The target, holo-[acyl-carrier-protein] synthase, has this sequence: MITGIGIDITELDRVEKHVDDDVFIRRVLTPEERECFSSLSRKRKVEFLAGRFSAKEAYAKARGTGIGADVSFQDVTVLNDPEGRPFLKKTDIQNERVHLSITHTDRSAAAFCVIESLSC

The starting binder, a nanobody numbered sequentially along its chain, has this one: EVQLVESGGGLVQPGRSLTLSCAASGFTFSINVMTWYRQAPGKQRELVAFIFKRVTDYADSVKGRFTISRDNAKNSIYLQMNSLRPEDTALYYCAASRFGGYSTVEGKRYWGQGTQVTVSS

Backbone model:
Amino acid sequence: MITGIGIDITELDRVEKHVDDDVFIRRVLTPEERECFSSLSRKRKVEFLAGRFSAKEAYAKARGTGIGADVSFQDVTVLNDPEGRPFLKKTDIQNERVHLSITHTDRSAAAFCVIESLSC
Amino acid sequence: EVQLVESGGGLVQPGRSLTLSCAASGFTFSINVMTWYRQAPGKQRELVAFIFKRVTDYADSVKGRFTISRDNAKNSIYLQMNSLRPEDTALYYCAASRFGGYSTVEGKRYWGQGTQVTVSS
Repeated sequence: MITGIGIDITELDRVEKHVDDDVFIRRVLTPEERECFSSLSRKRKVEFLAGRFSAKEAYAKARGTGIGADVSFQDVTVLNDPEGRPFLKKTDIQNERVHLSITHTDRSAAAFCVIESLSC
Repeated sequence: EVQLVESGGGLVQPGRSLTLSCAASGFTFSINVMTWYRQAPGKQRELVAFIFKRVTDYADSVKGRFTISRDNAKNSIYLQMNSLRPEDTALYYCAASRFGGYSTVEGKRYWGQGTQVTVSS
């Protein structure tokens, strides 16, 4: 049963202002995500940061809370498997599955999140 | 040219442990994601674990029992398999690729030939 849906769009130009801002990066990206981020070219860094930002916003919307003072970017890690699929690593909620899709154009990144309850 | 050679497979009893190795040669700086896969007869290939720098993750079916690790000095990765079950019986093989960021692994994926693990009493 689907219990939540969220979508978010982020402009790359806005994120590019922060791609060298260590305070912003440490707030938005978890340690594991920063490992991935540091290995990328500048263009890929902007896309990555925007995509993760959008993914975390979409997840928070799907939860019904949004990102704010009480919801931390550090509570959510978004990785890609070796097939390139995004997934959410932090799962302290039993019997739920989170589905993510992330895409970008030359100017925007977008993410879509569906939360599914697996309990009867 | 990237070459991957797996070793350490064998026949073991349920509940026992094995360590698989994958020795890599010809690696360039850009080939930095290492993955263990397995395929049982008549089944689809299944991702078991991957490692990229200090980032690791596992299939749900092996979490808590299997551990992937990397030794950069030996240019090798390992899969420590504990509490083995008959359903872990499969051909295990490693793969290497370039980390591509989100949505896509970039470039060619390189494969080893595999090492057989059989868990049976």

The site spans helices, strands and loops of the target. Its helices present Glu35, Cys36, Arg44 and Phe48, its strands present Leu79, Phe87 and His104, and a short loop carries Pro82 and the acidic Glu83. The binder surrounds that loop with framework and CDR residues, lays CDR2 across the target from Glu35 to Phe87, and extends CDR3 toward Phe48 and His104.

All structures and outcomes here are computed predictions, untested by experiment. Each design is made from the best so far, called the parent, and compared with it.

The first design combines K53G and D57Y in CDR2, and it scores below the parent. In the parent, Lys53 lies against the target's Glu35 and hydrogen-bonds to its Ser38, while Asp57 rests on the target's Phe87 and Lys89. Glycine cannot supply the lysine's side-chain contacts, a plausible cost, but the new complex is too uncertain to show what happens.

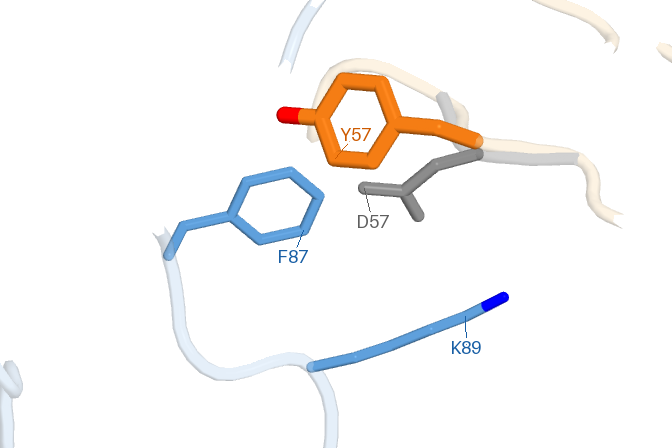
D57Y is overlaid on the parent's pose, with the old side chain gray, the new one orange, and target Phe87 and Lys89 blue. The close-ups each come from a single predicted structure, whose polar contacts are dashed; the text goes by what most predictions agree on, which may be fewer bonds.

F50Y in CDR2 with Y102S in CDR3 underperforms in silico. The parent's Phe50 sits against target Pro82 and Phe87, and its Tyr102 reaches target Glu47, Phe48, Ile102 and His104. No reliable pose emerges. Losing the ring at 102 could be costly, as could pushing a hydroxyl onto a nonpolar surface at 50.

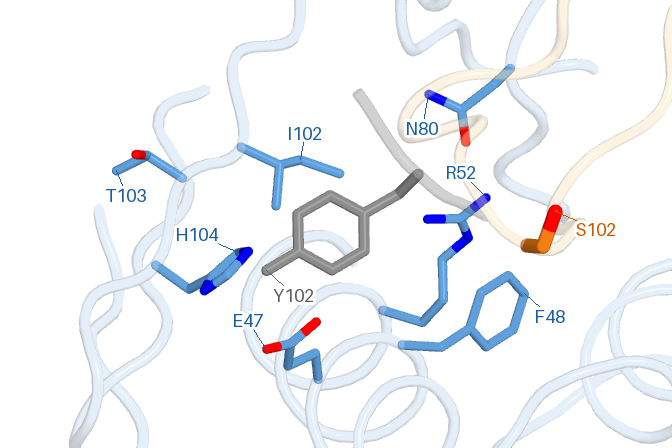
Y102S is superposed on the parent near target Glu47, Phe48, Ile102 and His104.

D57Y returns alongside T104S in CDR3, and the design scores level with the parent, which is kept. The binder's Tyr57 retains contact with target Phe87 but lets go of Lys89. Binder position 104 only grazes target Gly84 as either residue. Since tyrosine is tolerated here, K53G becomes the likelier liability in the first design.

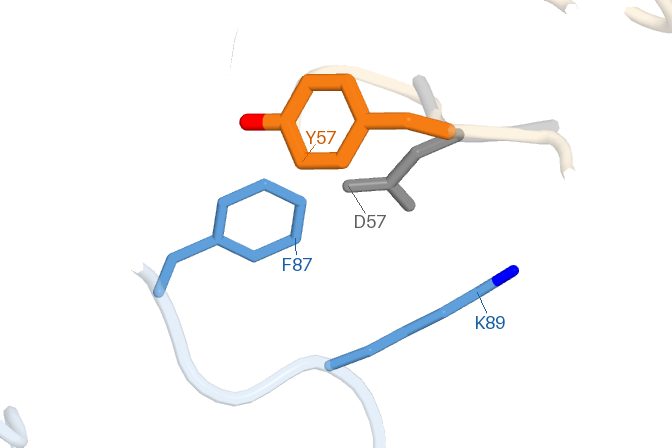
D57Y is shown beside target Phe87 and Lys89.

The CDR2 pair F52V and T56R is disfavored by the calculation. In the parent, Phe52 covers target Cys36 and Thr56 makes a backbone hydrogen bond to target Lys89. Valine may be too short to cover the cysteine, and arginine brings positive charge near a lysine. Without a dependable model of the complex, both explanations remain guesses.

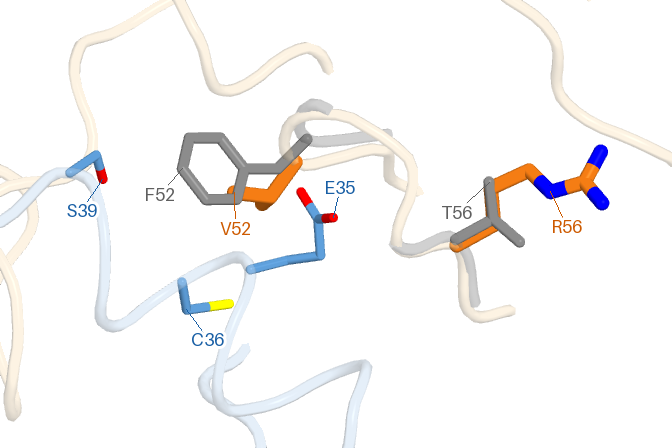
T56R and F52V appear with target Glu35, Cys36 and Ser39.

With F50Y and D57G, the design scores below the parent. Both original side chains touch target Phe87, and their replacements cannot be placed with confidence. This is the second setback involving Tyr50, but glycine at 57 also removes a side chain and may loosen CDR2, so the tyrosine cannot be singled out.

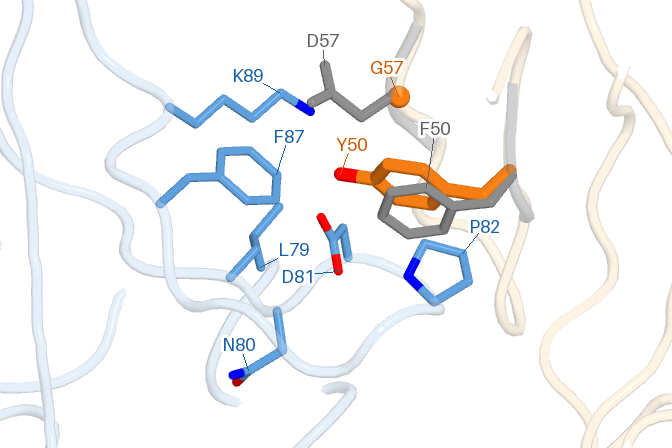
F50Y and D57G are overlaid on the parent near target Pro82, Phe87 and Lys89.

K53R together with V105P in CDR3 underperforms the parent in silico. The substitutions alter the lysine that bonds to target Ser38 and a valine resting on target Pro82, and the resulting pose is unresolved. Arginine preserves charge while changing hydrogen-bond geometry, and proline restricts the backbone. Either could disturb the fit.

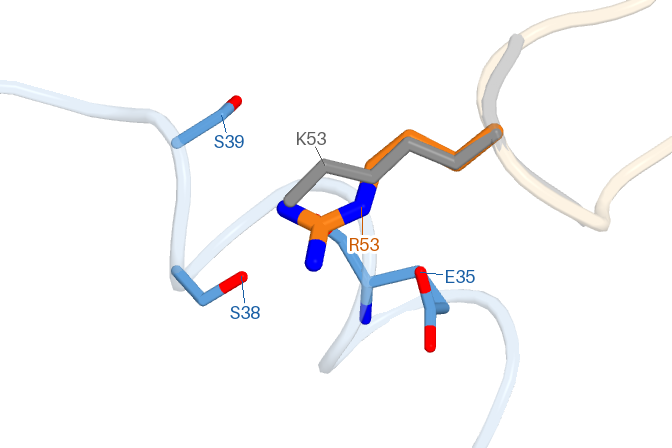
K53R is set on the parent's pose beside target Glu35, Ser38 and Ser39.

Next come V55K in CDR2 and E106D in CDR3, which the calculation disfavors. The parent's Val55 nestles against target Glu32, Glu35 and Leu79, and its Glu106 forms a salt bridge with target Arg44. Lysine looks attractive beside two glutamates, but may sacrifice the valine's compact packing, while aspartate shortens the reach toward the arginine. The model is too uncertain to distinguish these effects.

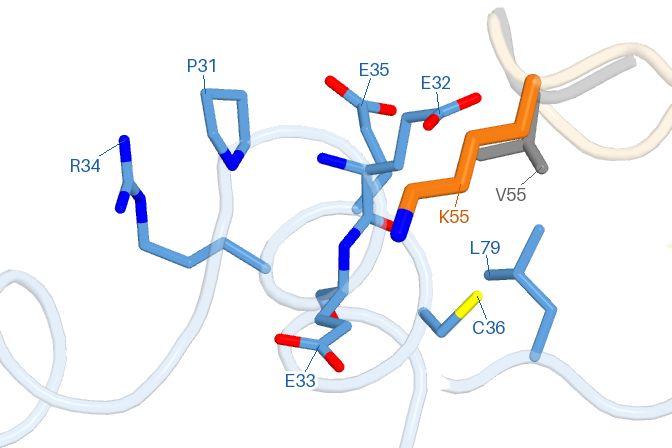
V55K is superposed on the parent among target Glu32, Glu35 and Leu79.

Y102F with V105R outperforms the parent in silico. The binder's Phe102 keeps the tyrosine's contacts with target Glu47, Phe48, Ile102 and His104 and adds Gly51, suggesting that the ring settles more snugly without its hydroxyl. The binder's Arg105 gives up the valine's contact with target Pro82 and finds no stable partner. The contacts point toward position 102, but neither substitution is tested alone. Both carry forward into the new parent.

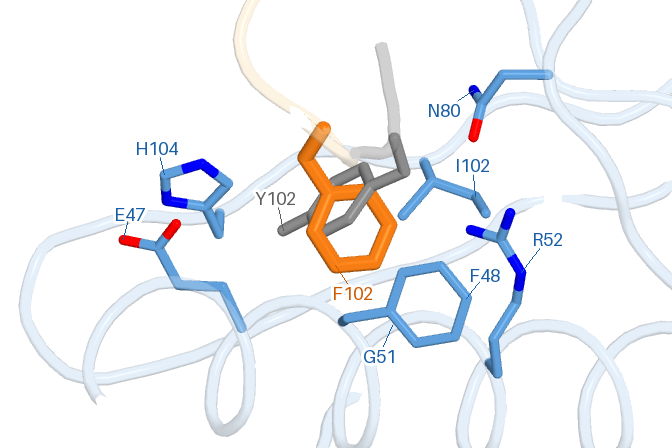
Y102F is shown among target Glu47, Phe48, Gly51, Ile102 and His104.

F52S and F102M give a design that scores far below this parent. Two aromatic rings disappear at once: one from target Cys36 and Ser39, the other from the patch around target Phe48 and His104. Small, polar serine and flexible methionine probably cannot reproduce those flat packing surfaces, and the binder has no convincing placement.

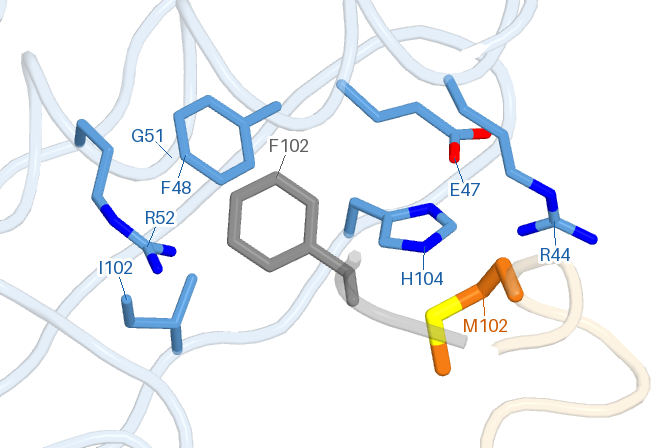
F102M is overlaid on the parent near target Glu47, Phe48 and His104.

Pairing K53R with V55G is strongly disfavored by the calculation. In the parent, Lys53 bonds to target Ser38 and Val55 touches target Glu32 and Leu79. The new pose is uncertain, but glycine necessarily removes the valine's side-chain packing. Both replacements of Val55 accompany setbacks, which hints at a need for a compact nonpolar residue, although K53R is equally a repeat suspect.

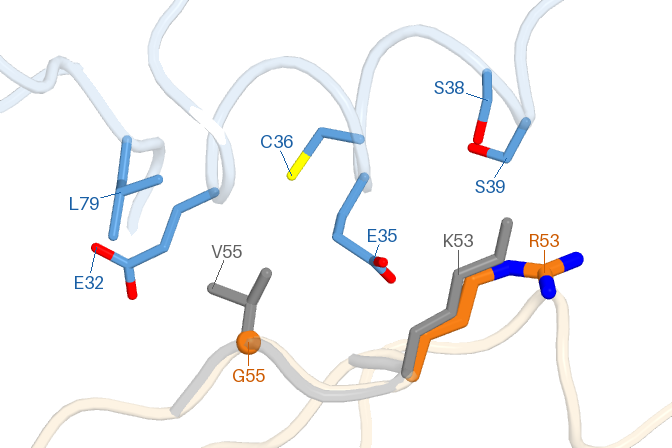
K53R and V55G are set on the parent's pose with target Glu32, Glu35, Ser38 and Leu79.

F50W plus S103R in CDR3 scores about the same as the parent and is not carried forward. The binder's Trp50 meets target Asp81, Pro82 and Phe87 just as phenylalanine does, so there seems to be room for a larger ring. Its Arg103 has no lasting contact where serine brushes target Arg44, and its Phe102 loses touch with target Ile102.

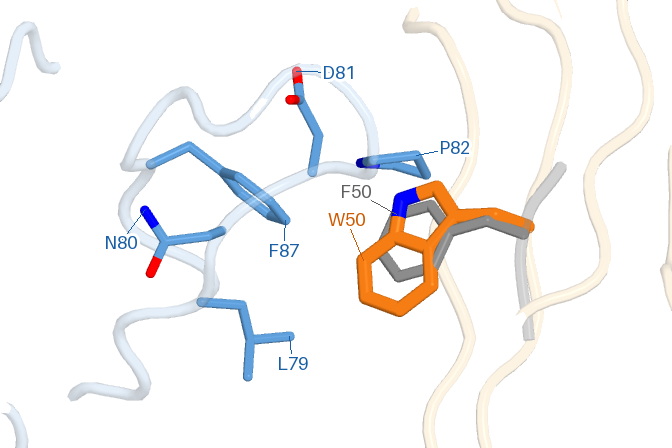
F50W appears beside target Asp81, Pro82 and Phe87.

The CDR3 substitutions F102V and R109D underperform by a wide margin in silico. The parent's Arg109 hydrogen-bonds to the backbone of target Pro82 and forms a salt bridge with target Glu83. Aspartate would put a negative charge near that glutamate, while valine shrinks the side chain at 102. Repulsion is a reasonable inference, though there is no trustworthy pose to confirm it.

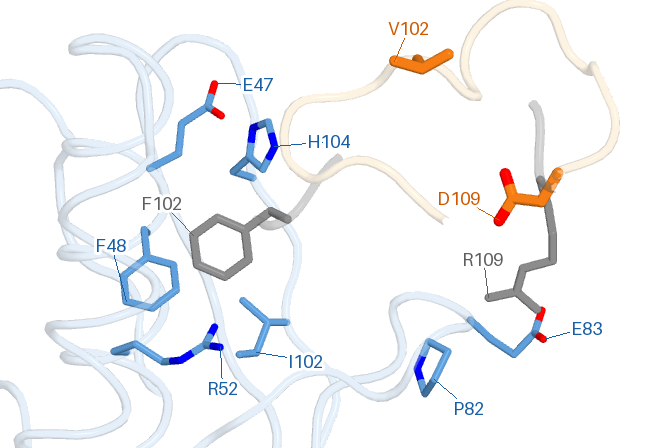
F102V and R109D are superposed on the parent with target Phe48, Pro82, Glu83 and His104.

F102V, now with S103G, scores on a par with the parent, which stays in place. Of the ring's contacts, valine retains only target Phe48, and the binder's Gly103 skims target Asn80, Gly84 and Arg85. The contacts do not explain why so little changes. A ring at 102 is evidently dispensable in this setting, which shifts suspicion for the preceding result toward R109D.

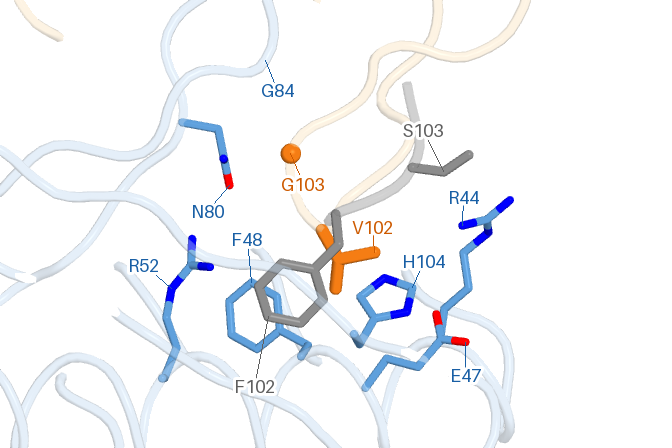
F102V and S103G are shown with target Phe48, Asn80, Gly84 and His104.

G100L and G101P, neighbors in CDR3, score above the parent and are both kept. The two glycines make only glancing contacts, whereas Pro101 rests on target Phe48 and Leu100 lightly touches target Asn80, Pro82 and Gly84. The binder's Phe102 trades target Ile102 for Arg44, its Tyr37 loses a hydrogen bond to target Glu83, and its Glu106 loses the salt bridge to target Arg44. Given those losses, the benefit may come from a less flexible loop.

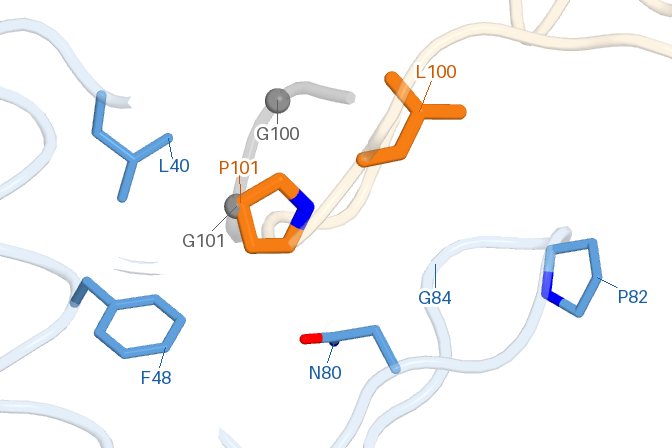
G101P and G100L appear among target Leu40, Phe48, Asn80, Pro82 and Gly84.

D57H combined with the reversion P101G is disfavored by the calculation. Histidine contacts target Phe87 as aspartate does, but glycine replaces the proline's packing against target Phe48 with faint contacts there and nearby. Because binder position 57 has already tolerated tyrosine, losing the proline is the more plausible cause, though histidine may contribute.

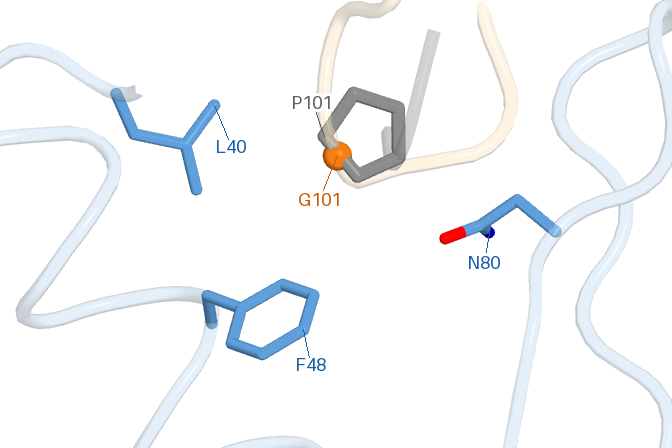
P101G is shown near target Leu40, Phe48 and Asn80.

A design carrying F50L and R54G in CDR2 scores far below the parent. The parent's Phe50 spans target Asp81, Pro82 and Phe87, and its Arg54 both lies against target Glu35 and forms a salt bridge with it. Removing an aromatic face and a charge pair together could undermine CDR2 in two places, but the calculation settles on no clear arrangement.

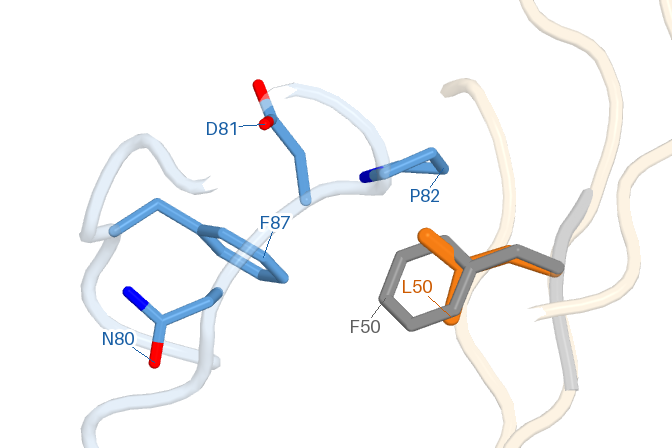
F50L is overlaid on the parent beside target Asp81, Pro82 and Phe87.

S97R with S103P, both in CDR3, outperforms the parent in silico and is adopted. Where Ser97 merely brushes target Pro82, Arg97 forms a salt bridge with target Glu83. Where Ser103 has no consistent partner, Pro103 lies against target Gly84 and Arg85. Elsewhere in the loop, Phe99 gains target Asn80 and Pro101 gains target Leu40, while Pro101 and Phe102 both leave target Phe48. Charge pairing and a stiffer backbone may each help.

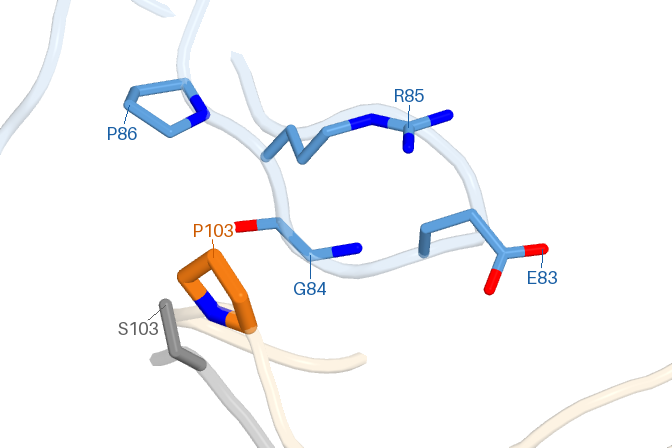
S103P appears with target Glu83, Gly84, Arg85 and Pro86.

This last design is the best overall, carrying S97R, G100L, G101P, Y102F, S103P and V105R, all in CDR3. It scores far above the starting nanobody, although its interface is predicted with only moderate confidence.

Its sequence is: EVQLVESGGGLVQPGRSLTLSCAASGFTFSINVMTWYRQAPGKQRELVAFIFKRVTDYADSVKGRFTISRDNAKNSIYLQMNSLRPEDTALYYCAARRFLPFPTREGKRYWGQGTQVTVSS

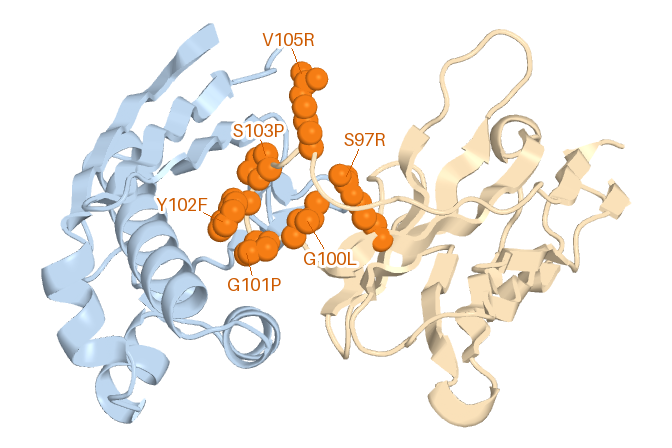
The final complex shows the target in pale blue and the binder in pale orange, with side chains that differ from the start as orange spheres.

Against this target, the predictions favor a binder that encloses Pro82 and offers positive charge to Glu83. The binder's Val33, Thr35, Leu47 and Phe50 surround the proline, and its Arg97 and Arg109 pair with the glutamate. Position 50 appears to suit phenylalanine or tryptophan, whereas designs with tyrosine or leucine there score lower. The rest of CDR2 is best left largely intact, with Phe52 on target Cys36, Val55 on target Leu79, and the basic Lys53 and Arg54 beside target Glu35. Binder position 57 seems more forgiving.

In CDR3, the predictions favor a constrained, largely nonpolar stretch from Phe99 to Pro103, with prolines at 101 and 103. Phenylalanine serves well at 102, though valine is tolerated in one setting. They argue against an acid at 109, a return to glycine at 101, and trimming CDR2's contact residues to small side chains. Because the substitutions all come in pairs, each of these single-position preferences remains an inference.